# Editing a minibinder against a TIGR00725 family protein

The target was a TIGR00725 family protein: MGLKNKRRIAIFGAGICDDEIYQLAYEVGRLLAPKAIVYTGGLGGVMEAASKGALEAGGLTVGILPGNRAQDANPYVLVPIITSMGEARNMILVKTAEVAIAISGSYGTLSEIALALKAWKPVIGLKTWPNIEGVTYVDTPEEAVAQAFEALKVTKEQI

The starting binder had 65 residues: HHRFPVSGAADPEEIEEVLDYAERTLERVLKRAESAPDPDSPENKRIASRARSALRFVREFRRAQ

Predicted starting complex, target first:
Amino acid sequence: MGLKNKRRIAIFGAGICDDEIYQLAYEVGRLLAPKAIVYTGGLGGVMEAASKGALEAGGLTVGILPGNRAQDANPYVLVPIITSMGEARNMILVKTAEVAIAISGSYGTLSEIALALKAWKPVIGLKTWPNIEGVTYVDTPEEAVAQAFEALKVTKEQI
Amino acid sequence: HHRFPVSGAADPEEIEEVLDYAERTLERVLKRAESAPDPDSPENKRIASRARSALRFVREFRRAQ
Repeated sequence: MGLKNKRRIAIFGAGICDDEIYQLAYEVGRLLAPKAIVYTGGLGGVMEAASKGALEAGGLTVGILPGNRAQDANPYVLVPIITSMGEARNMILVKTAEVAIAISGSYGTLSEIALALKAWKPVIGLKTWPNIEGVTYVDTPEEAVAQAFEALKVTKEQI
Repeated sequence: HHRFPVSGAADPEEIEEVLDYAERTLERVLKRAESAPDPDSPENKRIASRARSALRFVREFRRAQ
């Protein structure tokens, strides 16, 4: 019913981040929540910030967790999915997402971007690894959300 | 115990659909590992084992809702 019309959008980003990046991720999550389910790896930093923004806006948040304990999720994950797959759970996150927004991050985020692109998933980049072919780069949370929904329109029309 | 925010914020039907999608995704992962050219390799056995564990969690989480 309602969920069948909401899109699945993943946020990639590091488990530790500074306040500036935290606020960008929070805003992305907040802006997505009216129309999308927010998926992350369920841990801290960018993942926590995006989950917080989405939850505080009344949205549904999902965490695809690397370990075997639901309590490892940040407090803003409504639905924890326990995989016990460690870093390999990133492929579950990628397969689940229809579009991804990568925010800042380091090599873990780069790996997620690569996995998403290999899986033919649109990737929006905000303050992240520059100049990756296939990534649509933006400068603000508002642009990131707008581009994510634009990517969903194109993908749906292609199929 | 503190219930996950699920009971206070989200539509139960939406949660159920999230769990259905997670289950279908994990079943696909499991089937791929079991149907691989070498399903008994250490990698494919590990993938299958972890997918089965994740499926059990999804089912347990659903029952607790």

The target site included hydrophobic strand residues (Ile37, Val62 and Val79 to Ile82), a loop bearing Thr83 to Met85, and helical residues Met91, Ile92, Lys95 and Thr96. Leu3, Lys4, Lys6, Arg8 and Ile159 contributed from near the ends of the target chain.

All structures and outcomes here were computed, so they reflect predictions rather than measured affinities. Each trial edited the parent sequence, meaning the best binder so far, and was compared with it. Edited residues always belong to the binder.

## Trial 1: glutamate in place of Pro5, glycine in place of Ala10

Both were loop residues without reliable contacts, since the starting binder could not be placed on the target with confidence. Predicted binding was essentially unchanged, and the edits were dropped. The placement remained too uncertain to interpret.

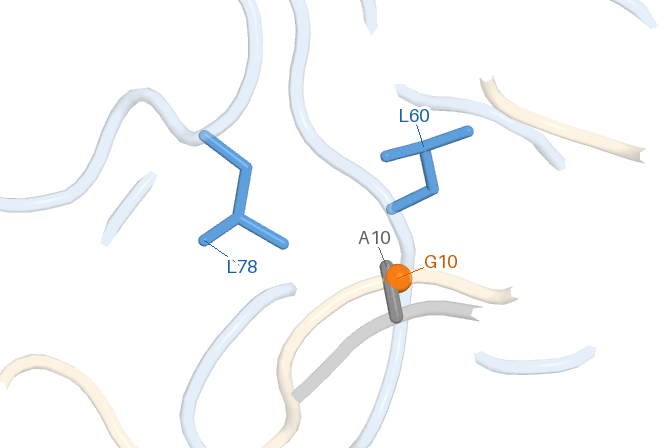
Glycine in place of Ala10 near target Leu60 and Leu78, with the old residue gray, the new orange and the target blue. Dashes in these pictures mark polar contacts in a single prediction; the text goes by what most predictions agree on, which may be fewer bonds.

## Trial 2: glutamate in place of Arg32

This edit reversed a charge in the first helix, where arginine had no dependable partner. Predicted binding was greatly improved, and the edit was kept. Glu32 formed a salt bridge with target Lys95, suggesting that exchanging repulsion for attraction helped the binder settle.

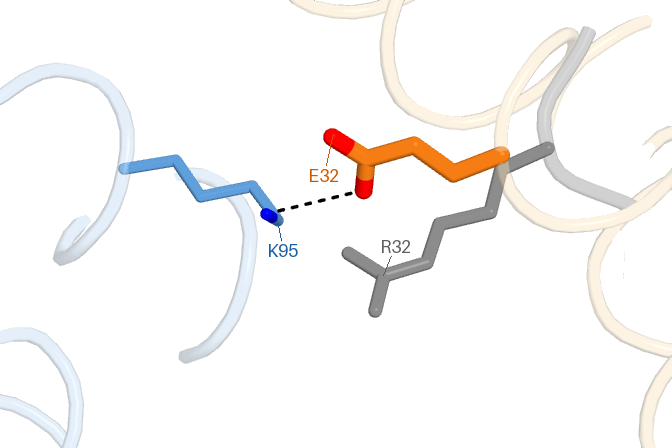
Glutamate in place of Arg32, with target Lys95.

## Trial 3: alanine in place of Arg50

Arg50, in the second helix, lay against target Met85. The modelled interaction got weaker, so arginine stayed. Alanine still touched Met85, and binder Val6 gained contact with target Leu55, leaving no clear explanation for the decline.

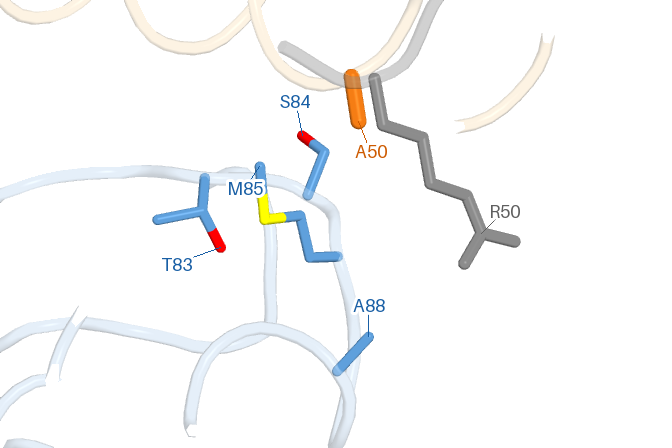
Alanine in place of Arg50, with target Thr83, Ser84, Met85 and Ala88.

## Trial 4: asparagine in place of Arg28, phenylalanine in place of Glu32

In the first helix, Arg28 had no consistent target partner, while Glu32 paired with target Lys95. Predicted affinity was lower, and both edits were discarded. Neither new residue held a contact, and binder Val29 also lost Lys95. The missing salt bridge was a likely cause, although the edits were not separated.

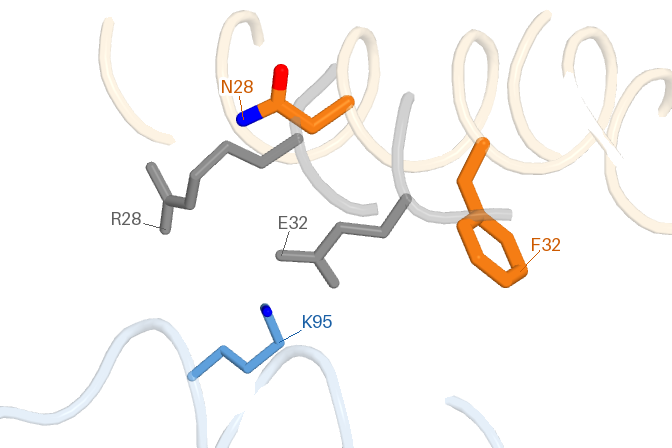
Asparagine in place of Arg28 and phenylalanine in place of Glu32, with target Lys95.

## Trial 5: valine in place of Thr25

Thr25, in the first helix, only grazed target Ile92, Lys95 and Thr96. Predicted binding was stronger, and valine entered the parent sequence. The binder shifted: Val25 rested against target Lys95, Glu14 reached target Leu3, and Val6 left target Leu78. Valine has a methyl where threonine has a hydroxyl, which probably suited lysine's hydrocarbon stem better.

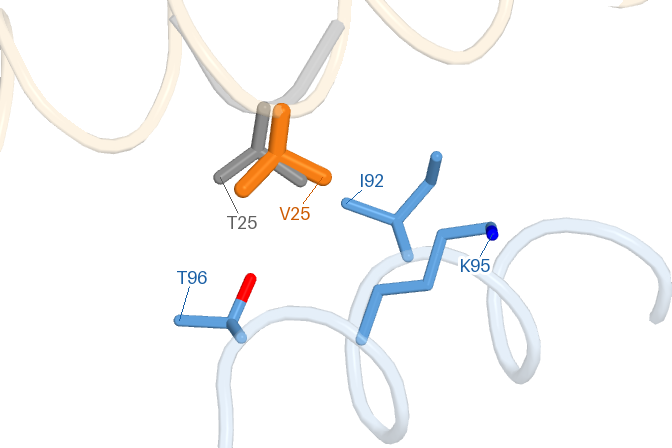
Valine in place of Thr25, with target Ile92, Lys95 and Thr96.

## Trial 6: glycine in place of Glu32

This edit removed the side chain that paired with target Lys95. Predicted binding was reduced, and glutamate was retained. Glycine made no lasting contact. It also tends to destabilize helices, but the poorer results with arginine and phenylalanine pointed to negative charge as the common need.

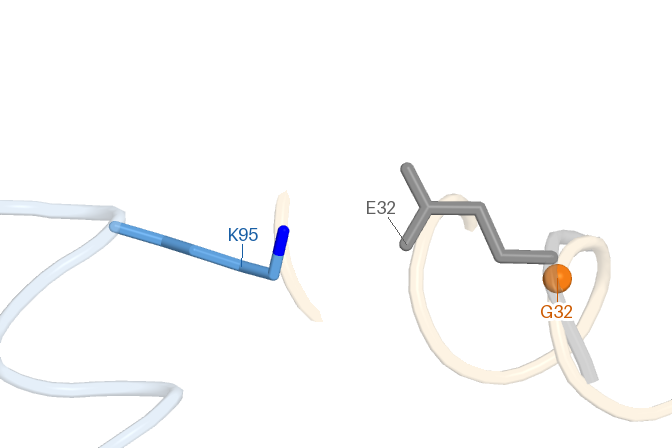
Glycine in place of Glu32, with target Lys95.

## Trial 7: valine in place of Arg50

Arg50 now touched target Ser84 and Met85 and hydrogen-bonded to the Ser84 backbone. The edit was computed to be strongly unfavorable and was rejected. Valine kept only Met85, and binder Val29 lost target Ile92. The lost contacts, together with valine's branched shape, which is often awkward in helices, may have contributed.

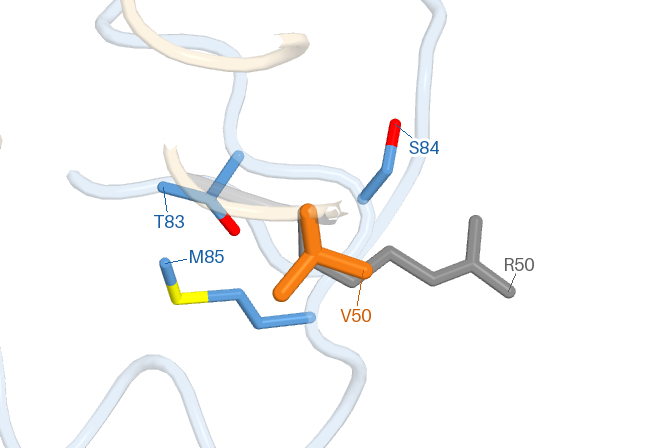
Valine in place of Arg50, with target Thr83, Ser84 and Met85.

## Trial 8: histidine in place of Phe57

Phe57, in the second helix, contacted target Asn68 and Ile82. Predicted affinity was higher, and the edit was carried forward. Histidine retained only Ile82, so the contacts did not explain the gain. A smaller, more polar ring may have fitted this spot better.

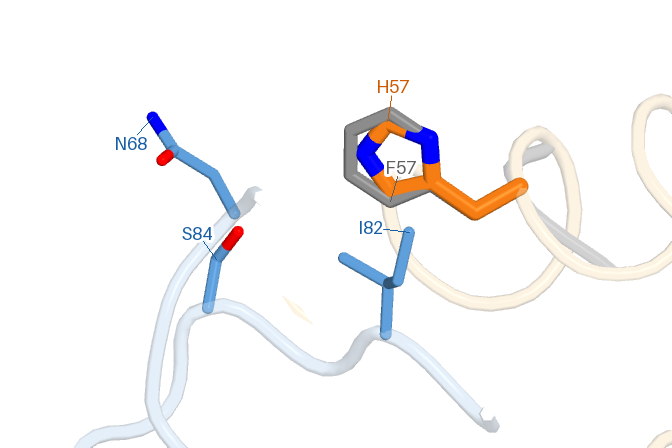
Histidine in place of Phe57, with target Asn68, Ile82 and Ser84.

## Trial 9: alanine in place of Arg50, serine in place of Ala51

Arg50 still engaged target Ser84 and Met85, and neighboring Ala51 brushed Met85. The modelled interaction got stronger, and both edits were kept. Ala50 touched both target residues without the hydrogen bond, while Ser51 remained marginal. Alanine alone had been unfavorable in an earlier parent sequence, so the difference could have come from serine, the intervening edits or their combination.

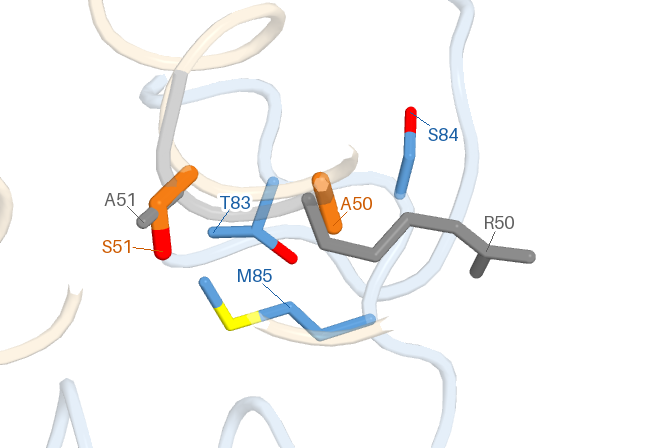
Alanine in place of Arg50 and serine in place of Ala51, with target Thr83, Ser84 and Met85.

## Trial 10: aspartate in place of Glu14, glycine in place of Phe61

Glu14, in the first helix, touched target Leu3 and formed a salt bridge with target Lys6. Phe61, in the second, covered target Val79 and Pro80. Predicted binding was much weaker, and neither edit survived. Asp14 kept only Leu3, Gly61 held no contact, and binder Val25 and Val58 also lost packing. Removing the ring plausibly unsettled the interface, but its effect was not isolated.

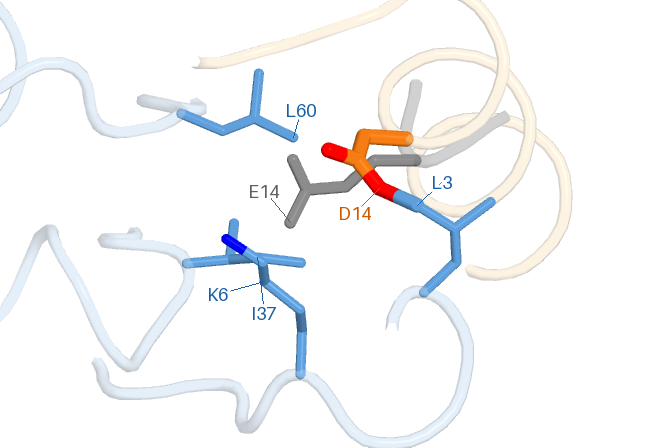
Aspartate in place of Glu14, with target Leu3, Lys6, Ile37 and Leu60.

## Trial 11: arginine in place of Lys45

Lys45, in the second helix, had no regular contact with the target. Predicted affinity stayed about level, and lysine remained. Arginine found no partner either, consistent with a conservative exchange away from the interface.

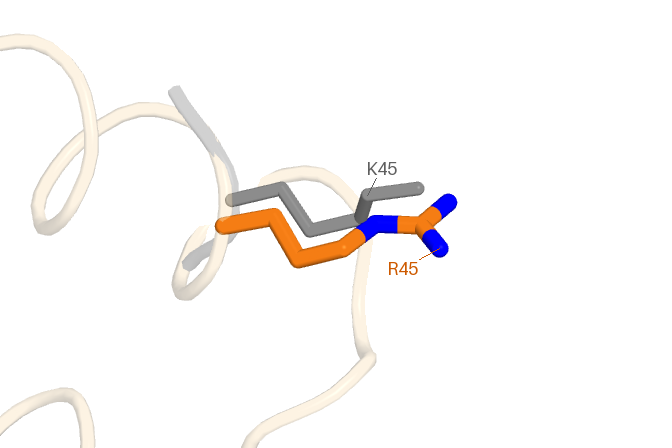
Arginine in place of Lys45, with no target residue close enough to draw.

## Trial 12: aspartate in place of Glu17

Glu17, in the first helix, leaned on target Lys4. The edit was computed to be roughly neutral and was not kept. The shorter acid touched target Leu3 instead, perhaps an even trade, and binder Val29 reached target Met91.

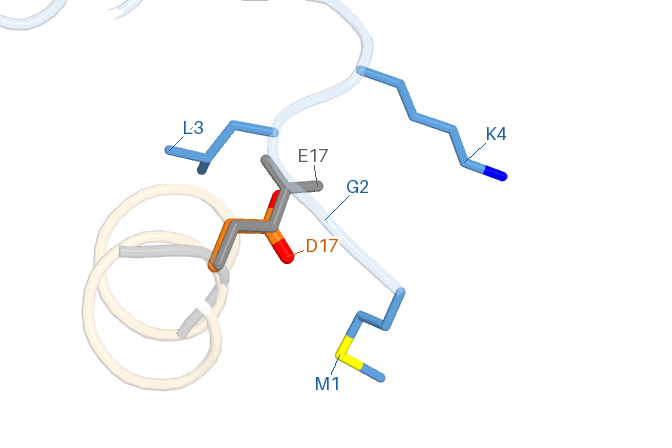
Aspartate in place of Glu17, with target Met1 to Lys4.

## Trial 13: aspartate in place of Glu17, leucine in place of Tyr21

Glu17 contacted target Lys4. A helical turn away, Tyr21 lay against target Arg8 and Thr96, hydrogen-bonding to Arg8. Predicted binding was about the same, so the parent sequence stood. Asp17 skimmed the target, while Leu21 met target Leu3, Arg8 and Thr96. Nonpolar packing may have sufficed without the hydrogen bond.

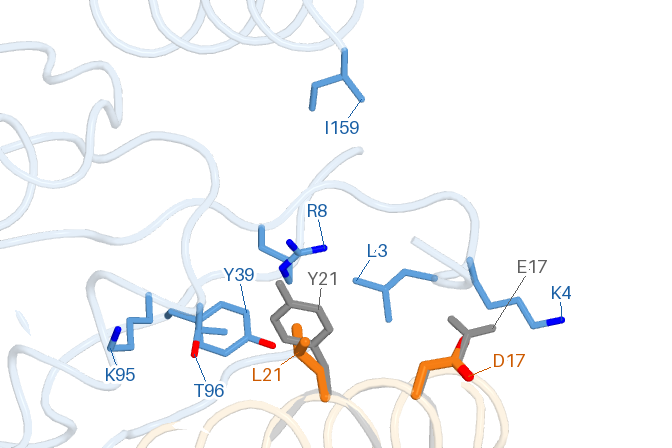
Aspartate in place of Glu17 and leucine in place of Tyr21, with target residues including Leu3, Lys4, Arg8 and Thr96.

## Trial 14: valine in place of Tyr21

This edit removed the ring beside target Arg8 and Thr96. The modelled interaction held about steady, and tyrosine stayed. Valine touched target Arg8 and Ile159, again suggesting that the hydrogen bond was dispensable.

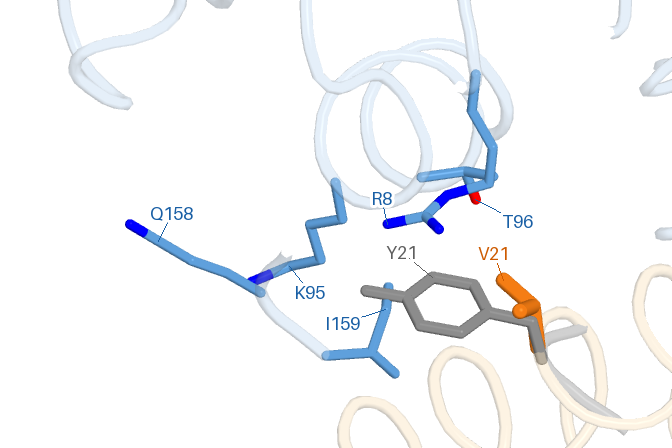
Valine in place of Tyr21, with target residues including Arg8, Thr96 and Ile159.

## Trial 15: leucine in place of Glu14

Glu14 touched target Leu3 and paired with target Lys6. Predicted binding was effectively unchanged, and leucine was not adopted. It contacted target Leu3, Lys6, Ile37 and Leu60, so broader hydrophobic packing may have offset the lost salt bridge.

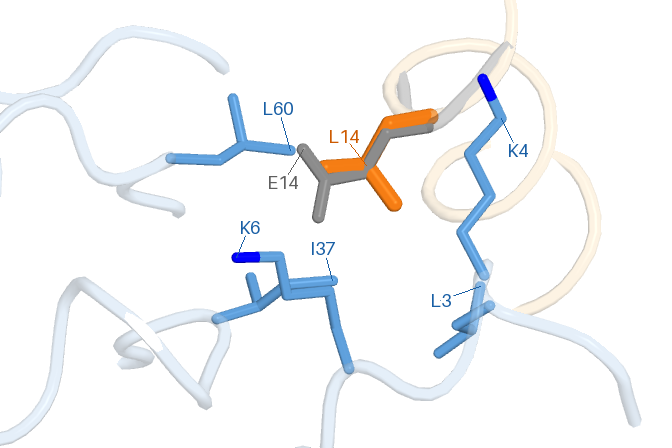
Leucine in place of Glu14, with target Leu3, Lys4, Lys6, Ile37 and Leu60.

## Trial 16: glutamate in place of Arg28

Arg28 by now rested on target Ile159. Predicted affinity was similar, and the edit was set aside. Glu28 formed a salt bridge with target Lys95, which perhaps added little because binder Glu32 already supplied a countercharge.

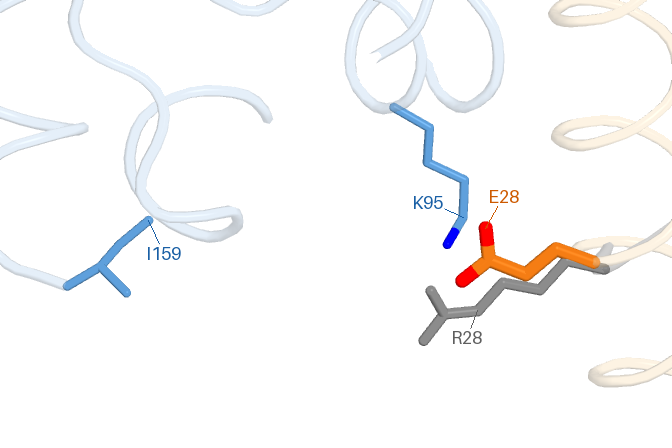
Glutamate in place of Arg28, with target Lys95 and Ile159.

## Trial 17: leucine in place of both Glu14 and Tyr21

The old residues made polar bonds to target Lys6 and Arg8, respectively. The pair of edits was computed to be about neutral and was dropped. Leu14 again reached target Ile37 and Leu60, and Leu21 touched target Arg8 and Thr96, while binder Val18 lost Ile37. Gains and losses may have balanced.

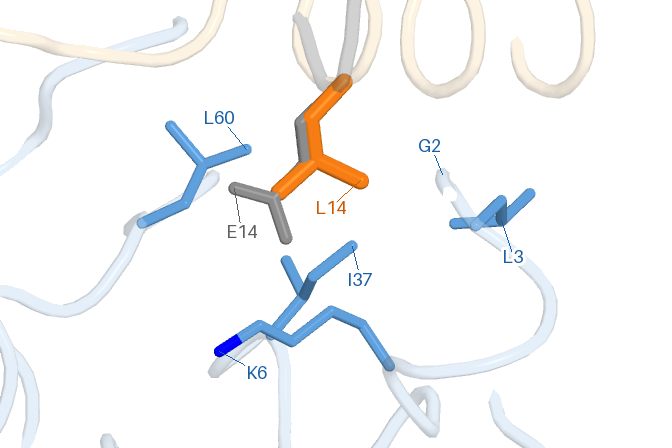
Leucine in place of Glu14, with target Gly2, Leu3, Lys6, Ile37 and Leu60.

## Trial 18: phenylalanine in place of Ala10, leucine in place of Glu14

From its loop, Ala10 just reached target Leu60 and Leu78, while Glu14 engaged target Leu3 and Lys6. Predicted binding showed no clear change, and the parent sequence was retained. Phe10 settled against Leu60 and Leu78, and Leu14 repeated its broader packing. The contacts did not reveal why this brought no benefit.

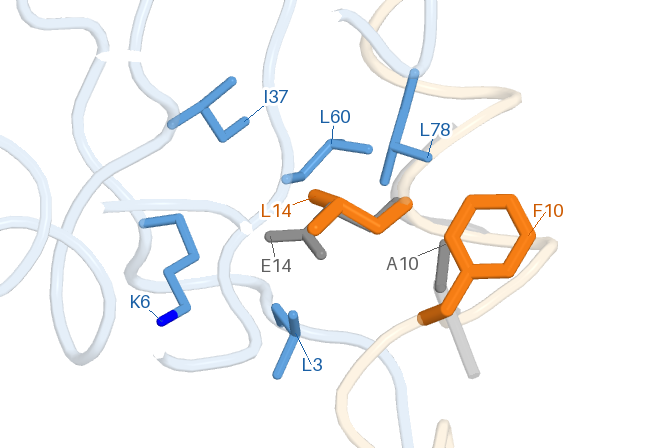
Phenylalanine in place of Ala10 and leucine in place of Glu14, with target Leu3, Lys6, Ile37, Leu60 and Leu78.

## The resulting design

The best design was the one from trial 9: HHRFPVSGAADPEEIEEVLDYAERVLERVLKEAESAPDPDSPENKRIASASRSALRHVREFRRAQ

It carried Val25, Glu32, Ala50, Ser51 and His57. Its predicted binding was far stronger than the starting binder's, and its interface was modelled with confidence.

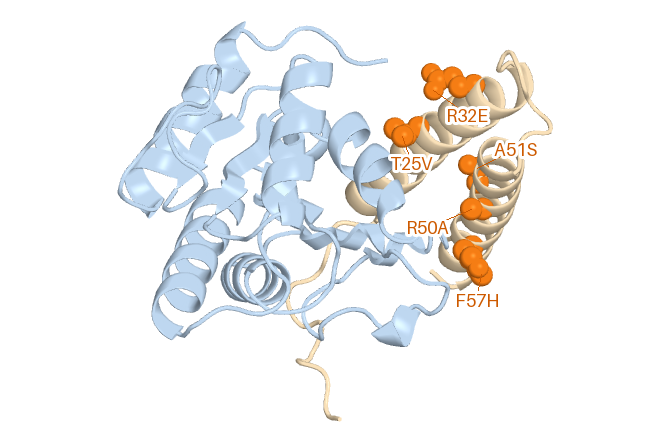
The final complex, with the target pale blue, the binder pale orange and side chains that differ from the start as orange spheres.

## What this target wants from a binder

In the binder's first helix, the predictions favored glutamate at position 32 and nonpolar valine at 25, meeting the charge and stem of target Lys95. Binder Ile15, Val18, Ala22, Leu26 and Val29 supplied further hydrophobic contacts, though they were never edited.

In the second helix, they favored histidine over phenylalanine at 57, beside target Ile82, and alanine at 50 together with serine at 51, beside target Met85. A large hydrophobic residue at 61, over target Val79 and Pro80, appeared worth preserving, on the evidence of a paired edit.

The predictions argued against losing the acid at 32, placing valine at 50, or combining aspartate at 14 with glycine at 61. Binder positions 10, 14, 17, 21, 28 and 45 tolerated some substitutions, but none of those tried there raised predicted affinity, even when it added packing or a salt bridge.